Researcher: The target is an HTH arsR-type domain-containing protein from Chloroflexota.

Target sequence: MSSPIIKLSELLTCMSQPARIQILLGIGTQEACVCHLEAALGMSQASISQHLMILRKSNLVVTRRDGRHIFYSLGKPALLDVYKLVAITYGIDLNGLENLTFTPIPDCPCPQCNIEADQK

Starting nanobody, numbered sequentially rather than by an antibody scheme: QVQLVQSGGGLVQAGGSLRLSCAASVRDIRDFSMGWYRQAPGKQRELVADILSSGLKVYADSGKGRFTISRDNAKNTVYLQMNRLKPEDTAVYYCHALRFGPNFISAWGQGTQVTVSS

This is the structural model for those sequences.
């Protein structure tokens, strides 16, 4: 359990699942709540919540509570560099990742979706 | 809306050096993976170098050992130092900025011509 190979394997295995890749890239260097991730990724809230629990247990994401809302962020944002490095090395076209572009949800109370209220 | 303003480039003899600059209209360039790409006439755009958000640097084989990417966080600017230039380095060079997250960004600079004469 304590071998460096086993530790690396467990981390990489956690990071490699397609839904968890999408969630980590969807969070990026900012914060996201489950409703943002649902809207951005087209996954059910139940599925996103299950993956976030796994990611949190592995310390890949951390939480911040703001009232009734939980916001997720990456524990170590440098993690994203692993995905970028793989993409660069193996010629994976990052233009396809523009489909992860998040559009603000008008009725969502999250700060990222409610920019106009925060600016006043 | 990220704007990337490139400077540098021009005509240089083989064996010479040039430094390209790319200033980003961002709050913190460390949130971005910043890269340099090039495109010669009739060819596909190809990676030259990238400096990842963490500061890790990646180089394509074509410029490895001759090109150096660097970043000035205070000026939100990335640089490409190109030494021992060859005619085959002749291309339009583009700066690229990538940020993941709920506000995904993929932005390109306007391009700058580099011409290396023999």
């Amino acid at each position: 359990m304590s071998s460096p190979i086993i530790k690396l394997s467990e981390l990489l295995t956690c990071m490699s699942q397609p839904a968890r890749i999408q969630i980590l890239l969807g969070i990026g260097t900012q914060e996201a709540c489950v409703c943002h991730l649902e809207a951005a990724l087209g996954m059910s809230q139940a599925s996103i919540s299950q993956h976030l629990m796994i990611l949190r247990k592995s310390n890949l994401v951390v939480t911040r509570r703001d009232g009734r809302h939980i916001f997720y962020s990456l524990g170590k944002p440098a993690l994203l560099d692993v995905y970028k490095l793989v993409a660069i090395t193996y010629g994976i076209d990052l233009n396809g990742l523009e489909n992860l572009t998040f559009t603000p949800i008008p009725d969502c109370p999250c700060p990222q979706c409610n920019i106009e209220a925060d600016q006043k | 809306q990220v704007q990337l303003v490139q400077s540098g480039g021009g005509l240089v003899q083989a064996g010479g050096s040039l430094r390209l600059s790319c200033a980003a209209s961002v709050r913190d360039i460390r949130d971005f993976s910043m890269g340099w790409y090039r495109q010669a006439p009739g060819k596909q755009r190809e990676l030259v170098a990238d400096i990842l958000s963490s500061g890790l640097k990646v180089y394509a084989d074509s410029g490895k050992g001759r090109f150096t990417i660097s970043r000035d966080n205070a000026k939100n600017t990335v640089y490409l130092q190109m030494n021992r230039l060859k005619p085959e380095d002749t291309a339009v060079y583009y700066c690229h900025a990538l940020r993941f997250g709920p506000n995904f960004i993929s932005a390109w600079g306007q391009g700058t011509q580099v011409t290396v004469s023999s």

Modeller: All structures and binding outcomes here are computed predictions, not laboratory measurements.

Researcher: What happens with the binder changes Ser33 to Tyr in CDR1 and Phe100 to Asn in CDR3?

Modeller: The variant is predicted to bind far worse than the starting design, our baseline. Originally, Ser33 hydrogen-bonds to target Lys84, and Phe100 rests against target Leu25 and Leu80. The variant cannot be placed reliably on the target. Polar asparagine probably suits those leucines poorly, and tyrosine may crowd the lysine, but the two effects cannot be separated.

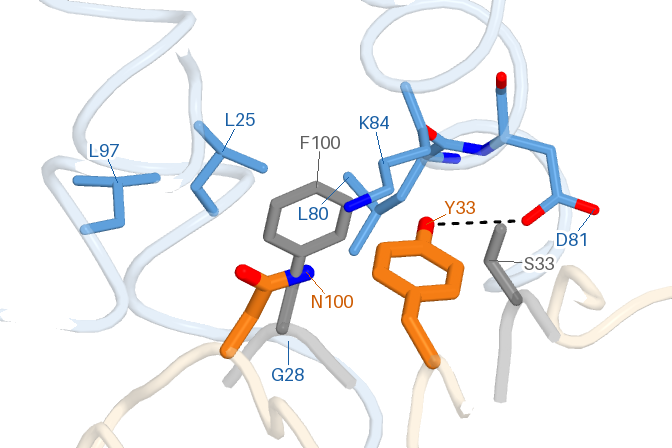
Binder Phe100 to Asn and Ser33 to Tyr, with old side chains gray, new ones orange, and target residues including Leu25, Leu80 and Lys84 blue. These views use one predicted model apiece and draw its polar contacts as dashes; the discussion ignores those that don't recur across predictions.

Researcher: And Val58 to Leu in CDR2, with Gly101 to Ala in CDR3?

Modeller: That is expected to be a weaker binder. In the baseline, Val58 touches target Leu85, while Gly101 makes a backbone-to-backbone hydrogen bond with target Leu25. No dependable complex emerges for the variant. Even a methyl group might obstruct that close backbone approach, though the larger leucine could also contribute.

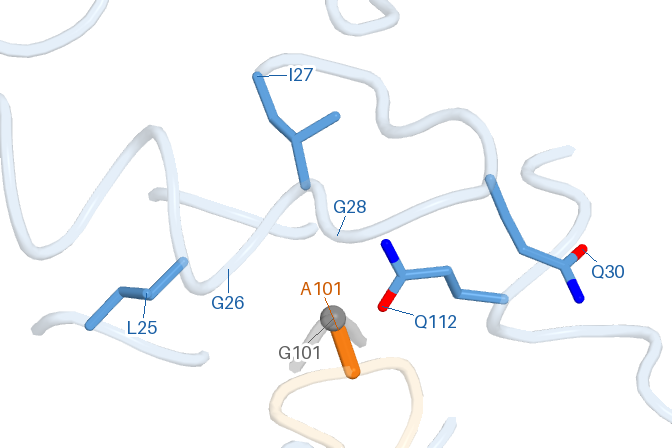
Binder Gly101 to Ala beside target Leu25, Gly26 and Ile27.

Researcher: What about Leu52 to Asn in CDR2 and Asn103 to Leu in CDR3?

Modeller: The pair is inferior by the score. Leu52 normally lies against target Asp81 and Lys84, whereas Asn103 only grazes target Gln30. The variant's placement is uncertain, but losing nonpolar packing against the lysine's carbon chain is a plausible cost.

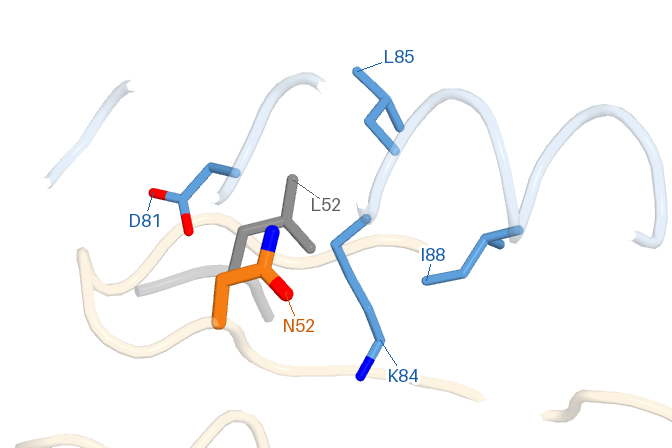
Binder Leu52 to Asn near target Asp81 and Lys84.

Researcher: How does Phe32 to Tyr in CDR1 fare?

Modeller: It is predicted to bind about as well as the baseline. Neither ring makes a consistent target contact, so the added hydroxyl apparently finds no partner there. Phe32 stays.

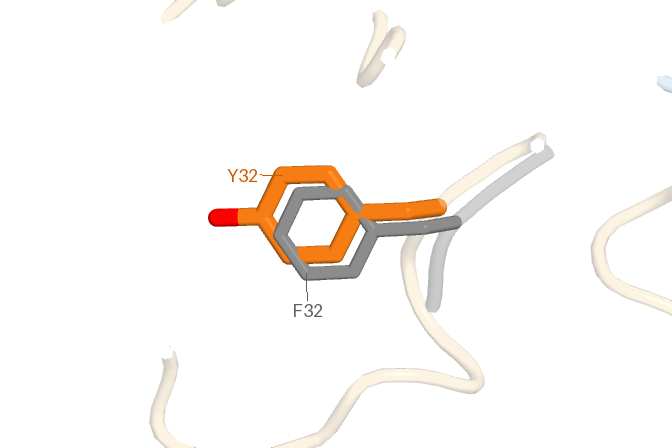
Binder Phe32 to Tyr, with no target residue close enough to draw.

Researcher: What does Phe104 to Arg do in CDR3?

Modeller: By the score, it is about level, and it is not kept. Phenylalanine contacts target Leu97, Glu98 and Thr101. Arginine lies along target Leu97 and Leu100 and hydrogen-bonds to the backbones of target Glu98 and Leu100. Elsewhere, binder Tyr37 gains a hydrogen bond to target Asn95, while packing on target Lys84 and Leu94 is reduced. The gains and losses may cancel.

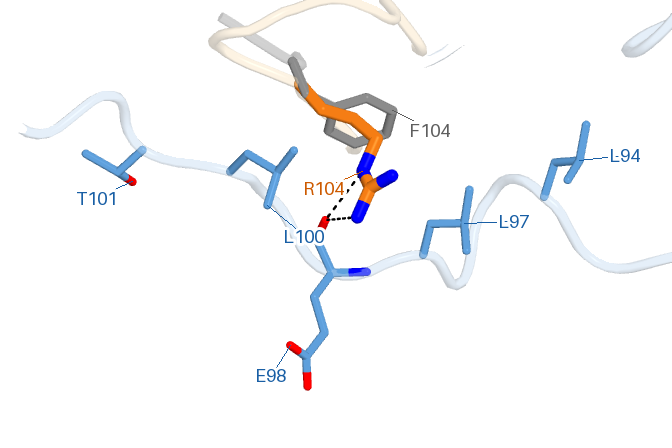
Binder Phe104 to Arg beside target Leu97, Glu98 and Leu100.

Researcher: Suppose Ser54 to Ile in CDR2 comes with Pro102 to Met in CDR3.

Modeller: The variant is expected to be neither a stronger nor a weaker binder, so the baseline stands. Ile54 gives up serine's side-chain hydrogen bond to target Asp81, keeps the backbone one, and touches target Ala78. Proline contacts target Ile27, Gln30 and Phe102, whereas methionine reaches target His36, Leu37 and Ala40 and makes backbone hydrogen bonds with target Gly26 and Gln112. A gain at one position could be masking a loss at the other.

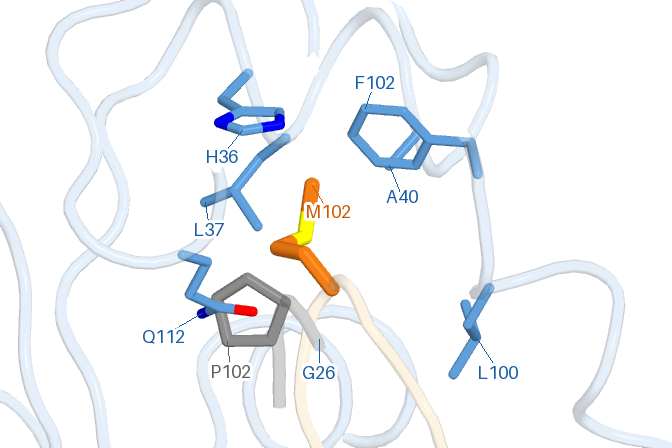
Binder Pro102 to Met among target Gly26, His36, Leu37, Ala40 and Phe102.

Researcher: And Asp31 to Ile in CDR1, plus Leu56 to Val in CDR2?

Modeller: Predicted binding is essentially unchanged, and neither change is adopted. Asp31 only brushes target Thr29, as Leu56 does target Leu85, and their replacements make no lasting contact. These side chains seem peripheral.

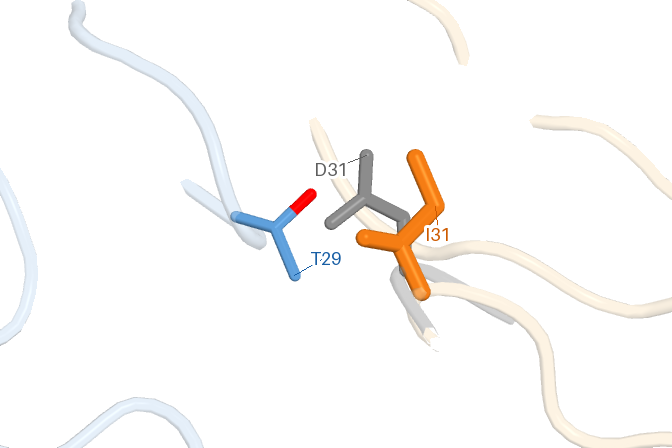
Binder Asp31 to Ile near target Thr29.

Researcher: What about Gly101 to Leu alone, in CDR3?

Modeller: It is expected to be a far weaker binder. Glycine's backbone bonds with that of target Leu25, while the leucine variant has no reliable bound arrangement. Glycine fits tight spaces and adopts backbone angles that other residues resist, and either property could matter here.

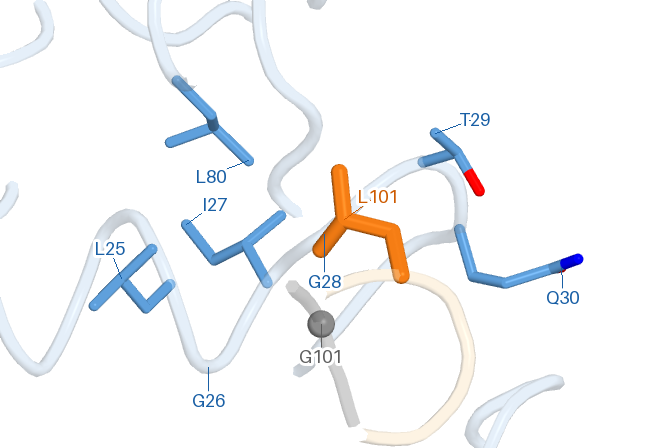
Binder Gly101 to Leu beside target Leu25, Gly26 and Gly28.

Researcher: How do Leu52 to Ile and Ser54 to Asp do together in CDR2?

Modeller: They give a variant that is far inferior by the score. In the baseline, both positions contact target Asp81, Ser54 through hydrogen bonds. The new contacts are too uncertain to read. Aspartate would put a negative charge beside another, and isoleucine's branching could disturb the packing, so either or both may be responsible.

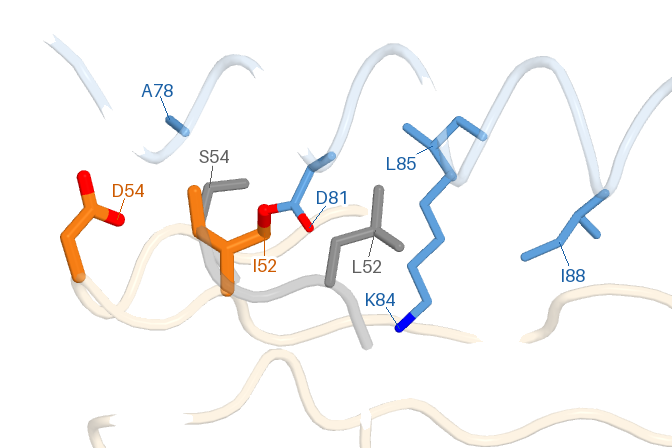
Binder Leu52 to Ile and Ser54 to Asp near target Ala78, Asp81 and Lys84.

Researcher: And Gly101 to Ile in CDR3?

Modeller: This is predicted to bind far worse, with no trustworthy placement on the target. Isoleucine branches right beside the backbone and, like leucine, probably prevents the close approach that lets glycine bond with target Leu25.

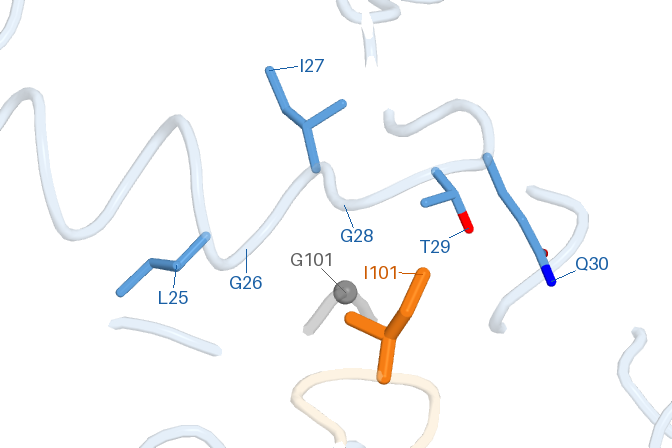
Binder Gly101 to Ile beside target Leu25 through Gln30.

Researcher: What comes of Ser53 to Ala in CDR2 with Pro102 to Leu in CDR3?

Modeller: The variant is predicted to bind better and becomes the baseline. Ala53 loses serine's backbone hydrogen bond to target Asp81. Leu102 gives up proline's contacts with target Ile27 and Gln30, but both packs against and makes backbone hydrogen bonds with target Gly26, Phe102 and Gln112. Unlike proline, leucine has a backbone NH to donate. That makes it the likelier source of the gain, although neither change is isolated.

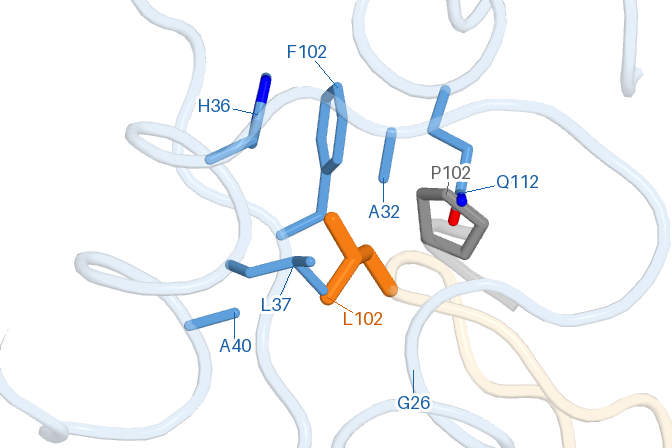
Binder Pro102 to Leu among target Gly26, His36, Phe102 and Gln112.

Researcher: From there, what about Val26 to Ser in CDR1 and Phe104 to Gln in CDR3?

Modeller: It roughly ties by the score and is not carried forward. The binder's Val26 has only a glancing contact with target Lys120 to lose. Gln104 trades the ring's packing on target Leu97 and Glu98 for contact with target Gly96 and a hydrogen bond to the backbone of target Leu97. As with arginine, this position appears to accept a long polar side chain.

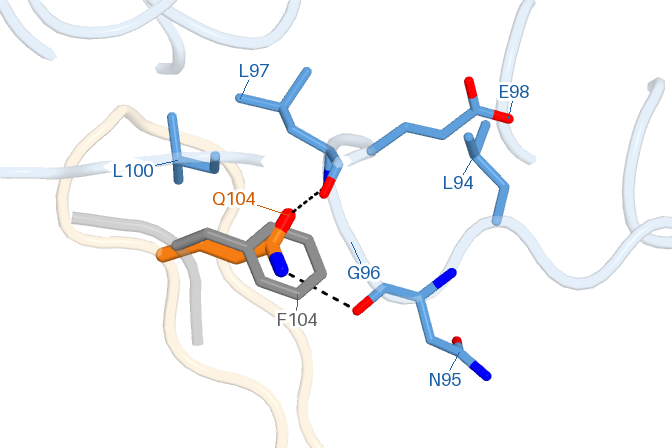
Binder Phe104 to Gln near target Gly96, Leu97 and Glu98.

Researcher: How about Asp50 to Glu and Ser54 to Thr, both in CDR2?

Modeller: This is expected to be a stronger binder, and both changes enter the baseline. Glu50 preserves the salt bridge to target Lys84 and the contact with target Ile88. Thr54 keeps serine's hydrogen bonds to target Asp81 and adds packing there and on target Ala78. Binder Ala53 gains a backbone bond to that aspartate, while binder Ser33 loses its hydrogen bond to the lysine. Threonine's extra methyl may help, but so may glutamate's longer reach.

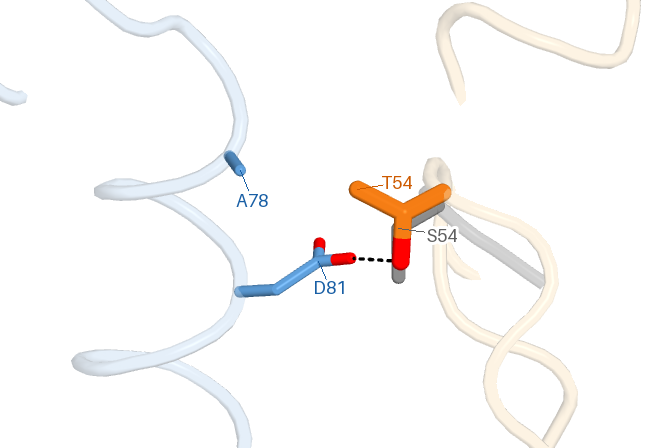
Binder Ser54 to Thr beside target Ala78 and Asp81.

Researcher: What follows from Arg27 to Lys in CDR1 and Phe100 to Leu in CDR3?

Modeller: The result is far inferior by the score. Neither residue at binder position 27 holds a target contact. Phe100, however, nestles against target Leu25, Leu80, Leu94 and Leu97, and leucine only skims that patch. The loss probably comes from there, suggesting that the ring's size and shape matter as well as its hydrophobicity.

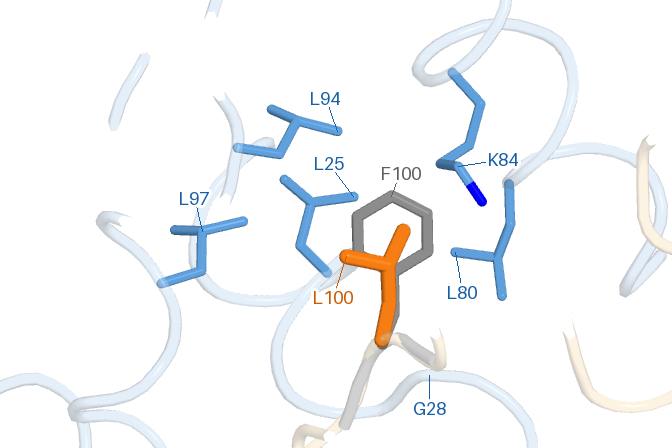
Binder Phe100 to Leu among target Leu25, Leu80, Leu94 and Leu97.

Researcher: And Gly101 to Gln with Leu102 to Asn, in CDR3?

Modeller: That variant is predicted to bind much worse. The baseline pair bonds to the backbone of target Leu25 and Gly26, with the leucine also touching target His36 and Ala40. No convincing complex is modelled after the changes. Glutamine may crowd the glycine site, and asparagine may be too polar to replace leucine's packing.

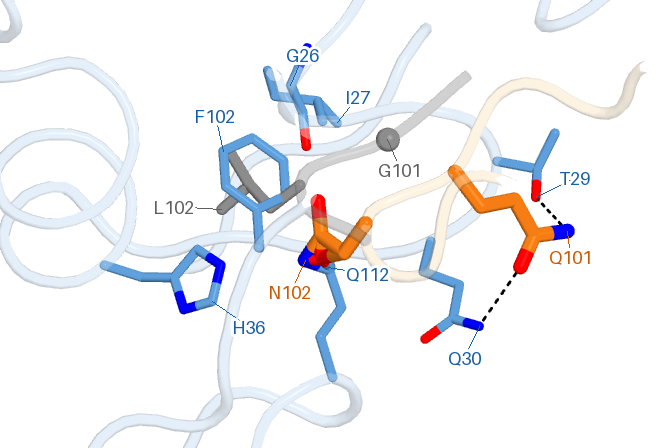
Binder Gly101 to Gln and Leu102 to Asn near target Gly26, His36 and Gln112.

Researcher: What does the binder's Leu102 to Phe do by itself?

Modeller: It is expected to be an equally strong binder, more or less, so leucine stays. The backbone bond to target Gly26 survives and the ring adds contacts with target Leu37 and Leu41, but the hydrogen bonds to target Phe102 and Gln112 disappear. Broader packing seems to offset the lost bonds.

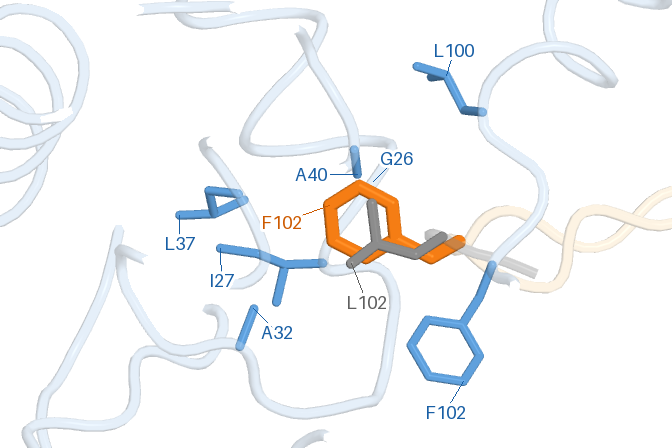
Binder Leu102 to Phe among target Gly26, Leu37, Ala40 and Phe102.

Researcher: And Leu102 to Tyr at the same site?

Modeller: With tyrosine, the design is predicted to bind worse. It retains the bond to target Gly26 and adds hydrogen bonds to the backbones of target Gln112 and Cys113. However, it leaves target Ala40, and binder Phe100 loses contact with target Leu97. Satisfying the hydroxyl may pull the loop away from its nonpolar contacts.

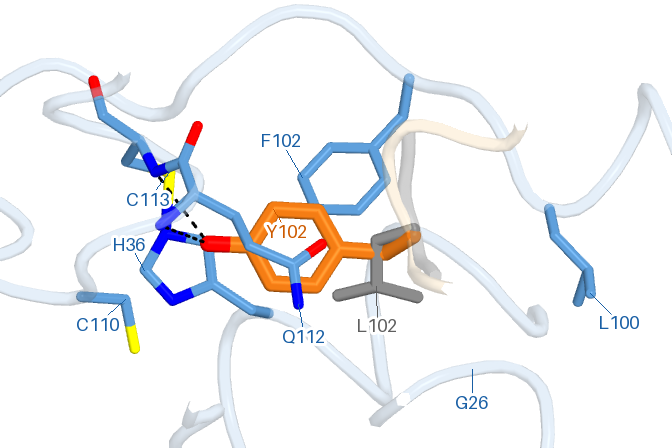
Binder Leu102 to Tyr near target His36, Gln112 and Cys113.

Researcher: What about Leu52 to Gly and Leu56 to Trp in CDR2?

Modeller: That is expected to be a weaker binder. Glycine removes Leu52's packing on target Asp81 and Lys84. Trp56, replacing a residue with hardly any contact, covers both of those and target Leu85, and hydrogen-bonds to the aspartate. Binder Arg27 and Asp31 gain contacts too, so the contacts alone do not explain the decline. Perhaps tryptophan cannot reproduce Leu52's fit.

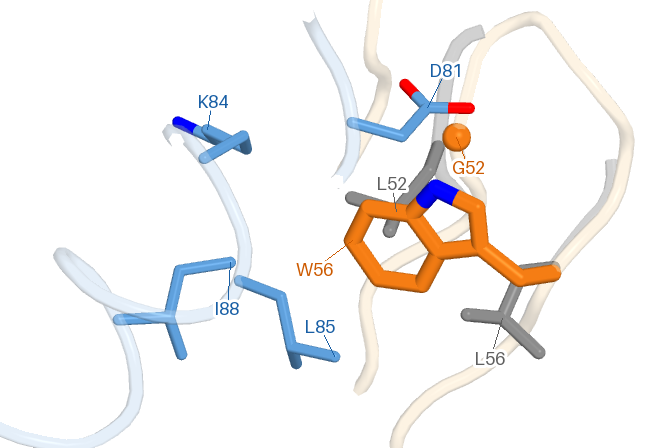
Binder Leu52 to Gly and Leu56 to Trp beside target Asp81, Lys84 and Leu85.

Researcher: How does Ala53 to Met in CDR2 fare?

Modeller: It is superior by the score and becomes the baseline. Methionine keeps alanine's backbone hydrogen bond to target Asp81 and extends to target Thr29 and Leu80. Its long, flexible, nonpolar side chain probably fills space that alanine leaves empty.

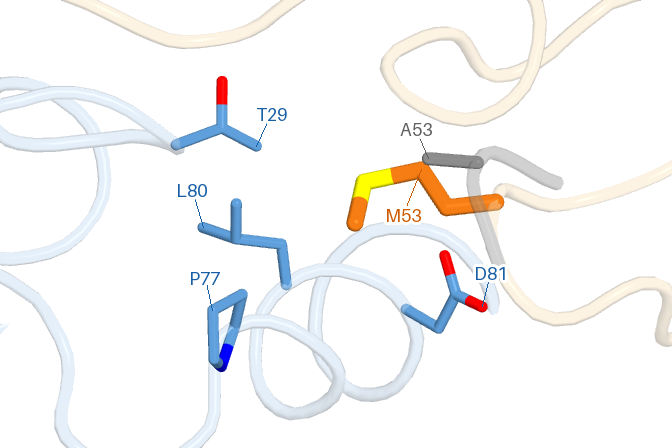
Binder Ala53 to Met near target Thr29, Leu80 and Asp81.

Researcher: Which design is best overall?

Modeller: The one carrying Asp50 to Glu, Ser53 to Met, Ser54 to Thr and Pro102 to Leu. It is predicted to bind far better than the start, with moderate confidence in the modelled interface.

Final sequence: QVQLVQSGGGLVQAGGSLRLSCAASVRDIRDFSMGWYRQAPGKQRELVAEILMTGLKVYADSGKGRFTISRDNAKNTVYLQMNRLKPEDTAVYYCHALRFGLNFISAWGQGTQVTVSS

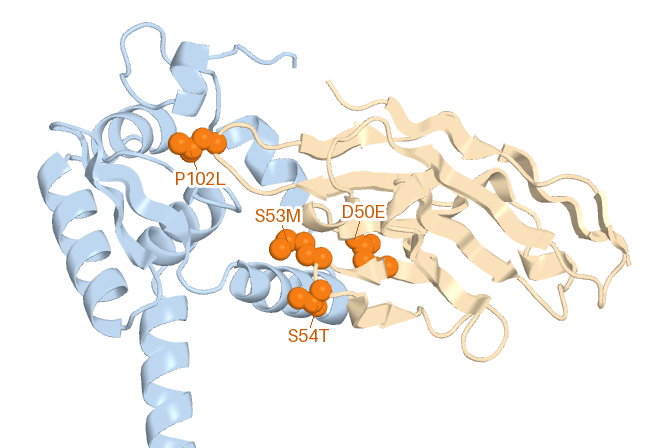
The whole final complex, with the target pale blue, the binder pale orange and side chains that differ from the start as orange spheres.

Researcher: So what does this target want from a binder?

Modeller: In CDR3, the predictions favor phenylalanine at 100 against the target's leucine patch, and glycine at 101 for backbone pairing with target Leu25. At binder position 102, they favor a nonpolar residue whose backbone can bond with target Gly26, with leucine and phenylalanine about equal. Position 104 is more permissive.

In CDR2, they favor an acidic residue at 50 for target Lys84, leucine at 52 against target Asp81 and Lys84, methionine at 53 reaching target Thr29 and Leu80, and a small hydroxyl-bearing residue such as threonine at 54 for target Asp81.

They argue against bulk at binder position 101 and tyrosine at 102. Less directly, since the evidence comes from paired changes, they also discourage shrinking the binder's Phe100, replacing its Leu52, or placing a negative charge at its position 54.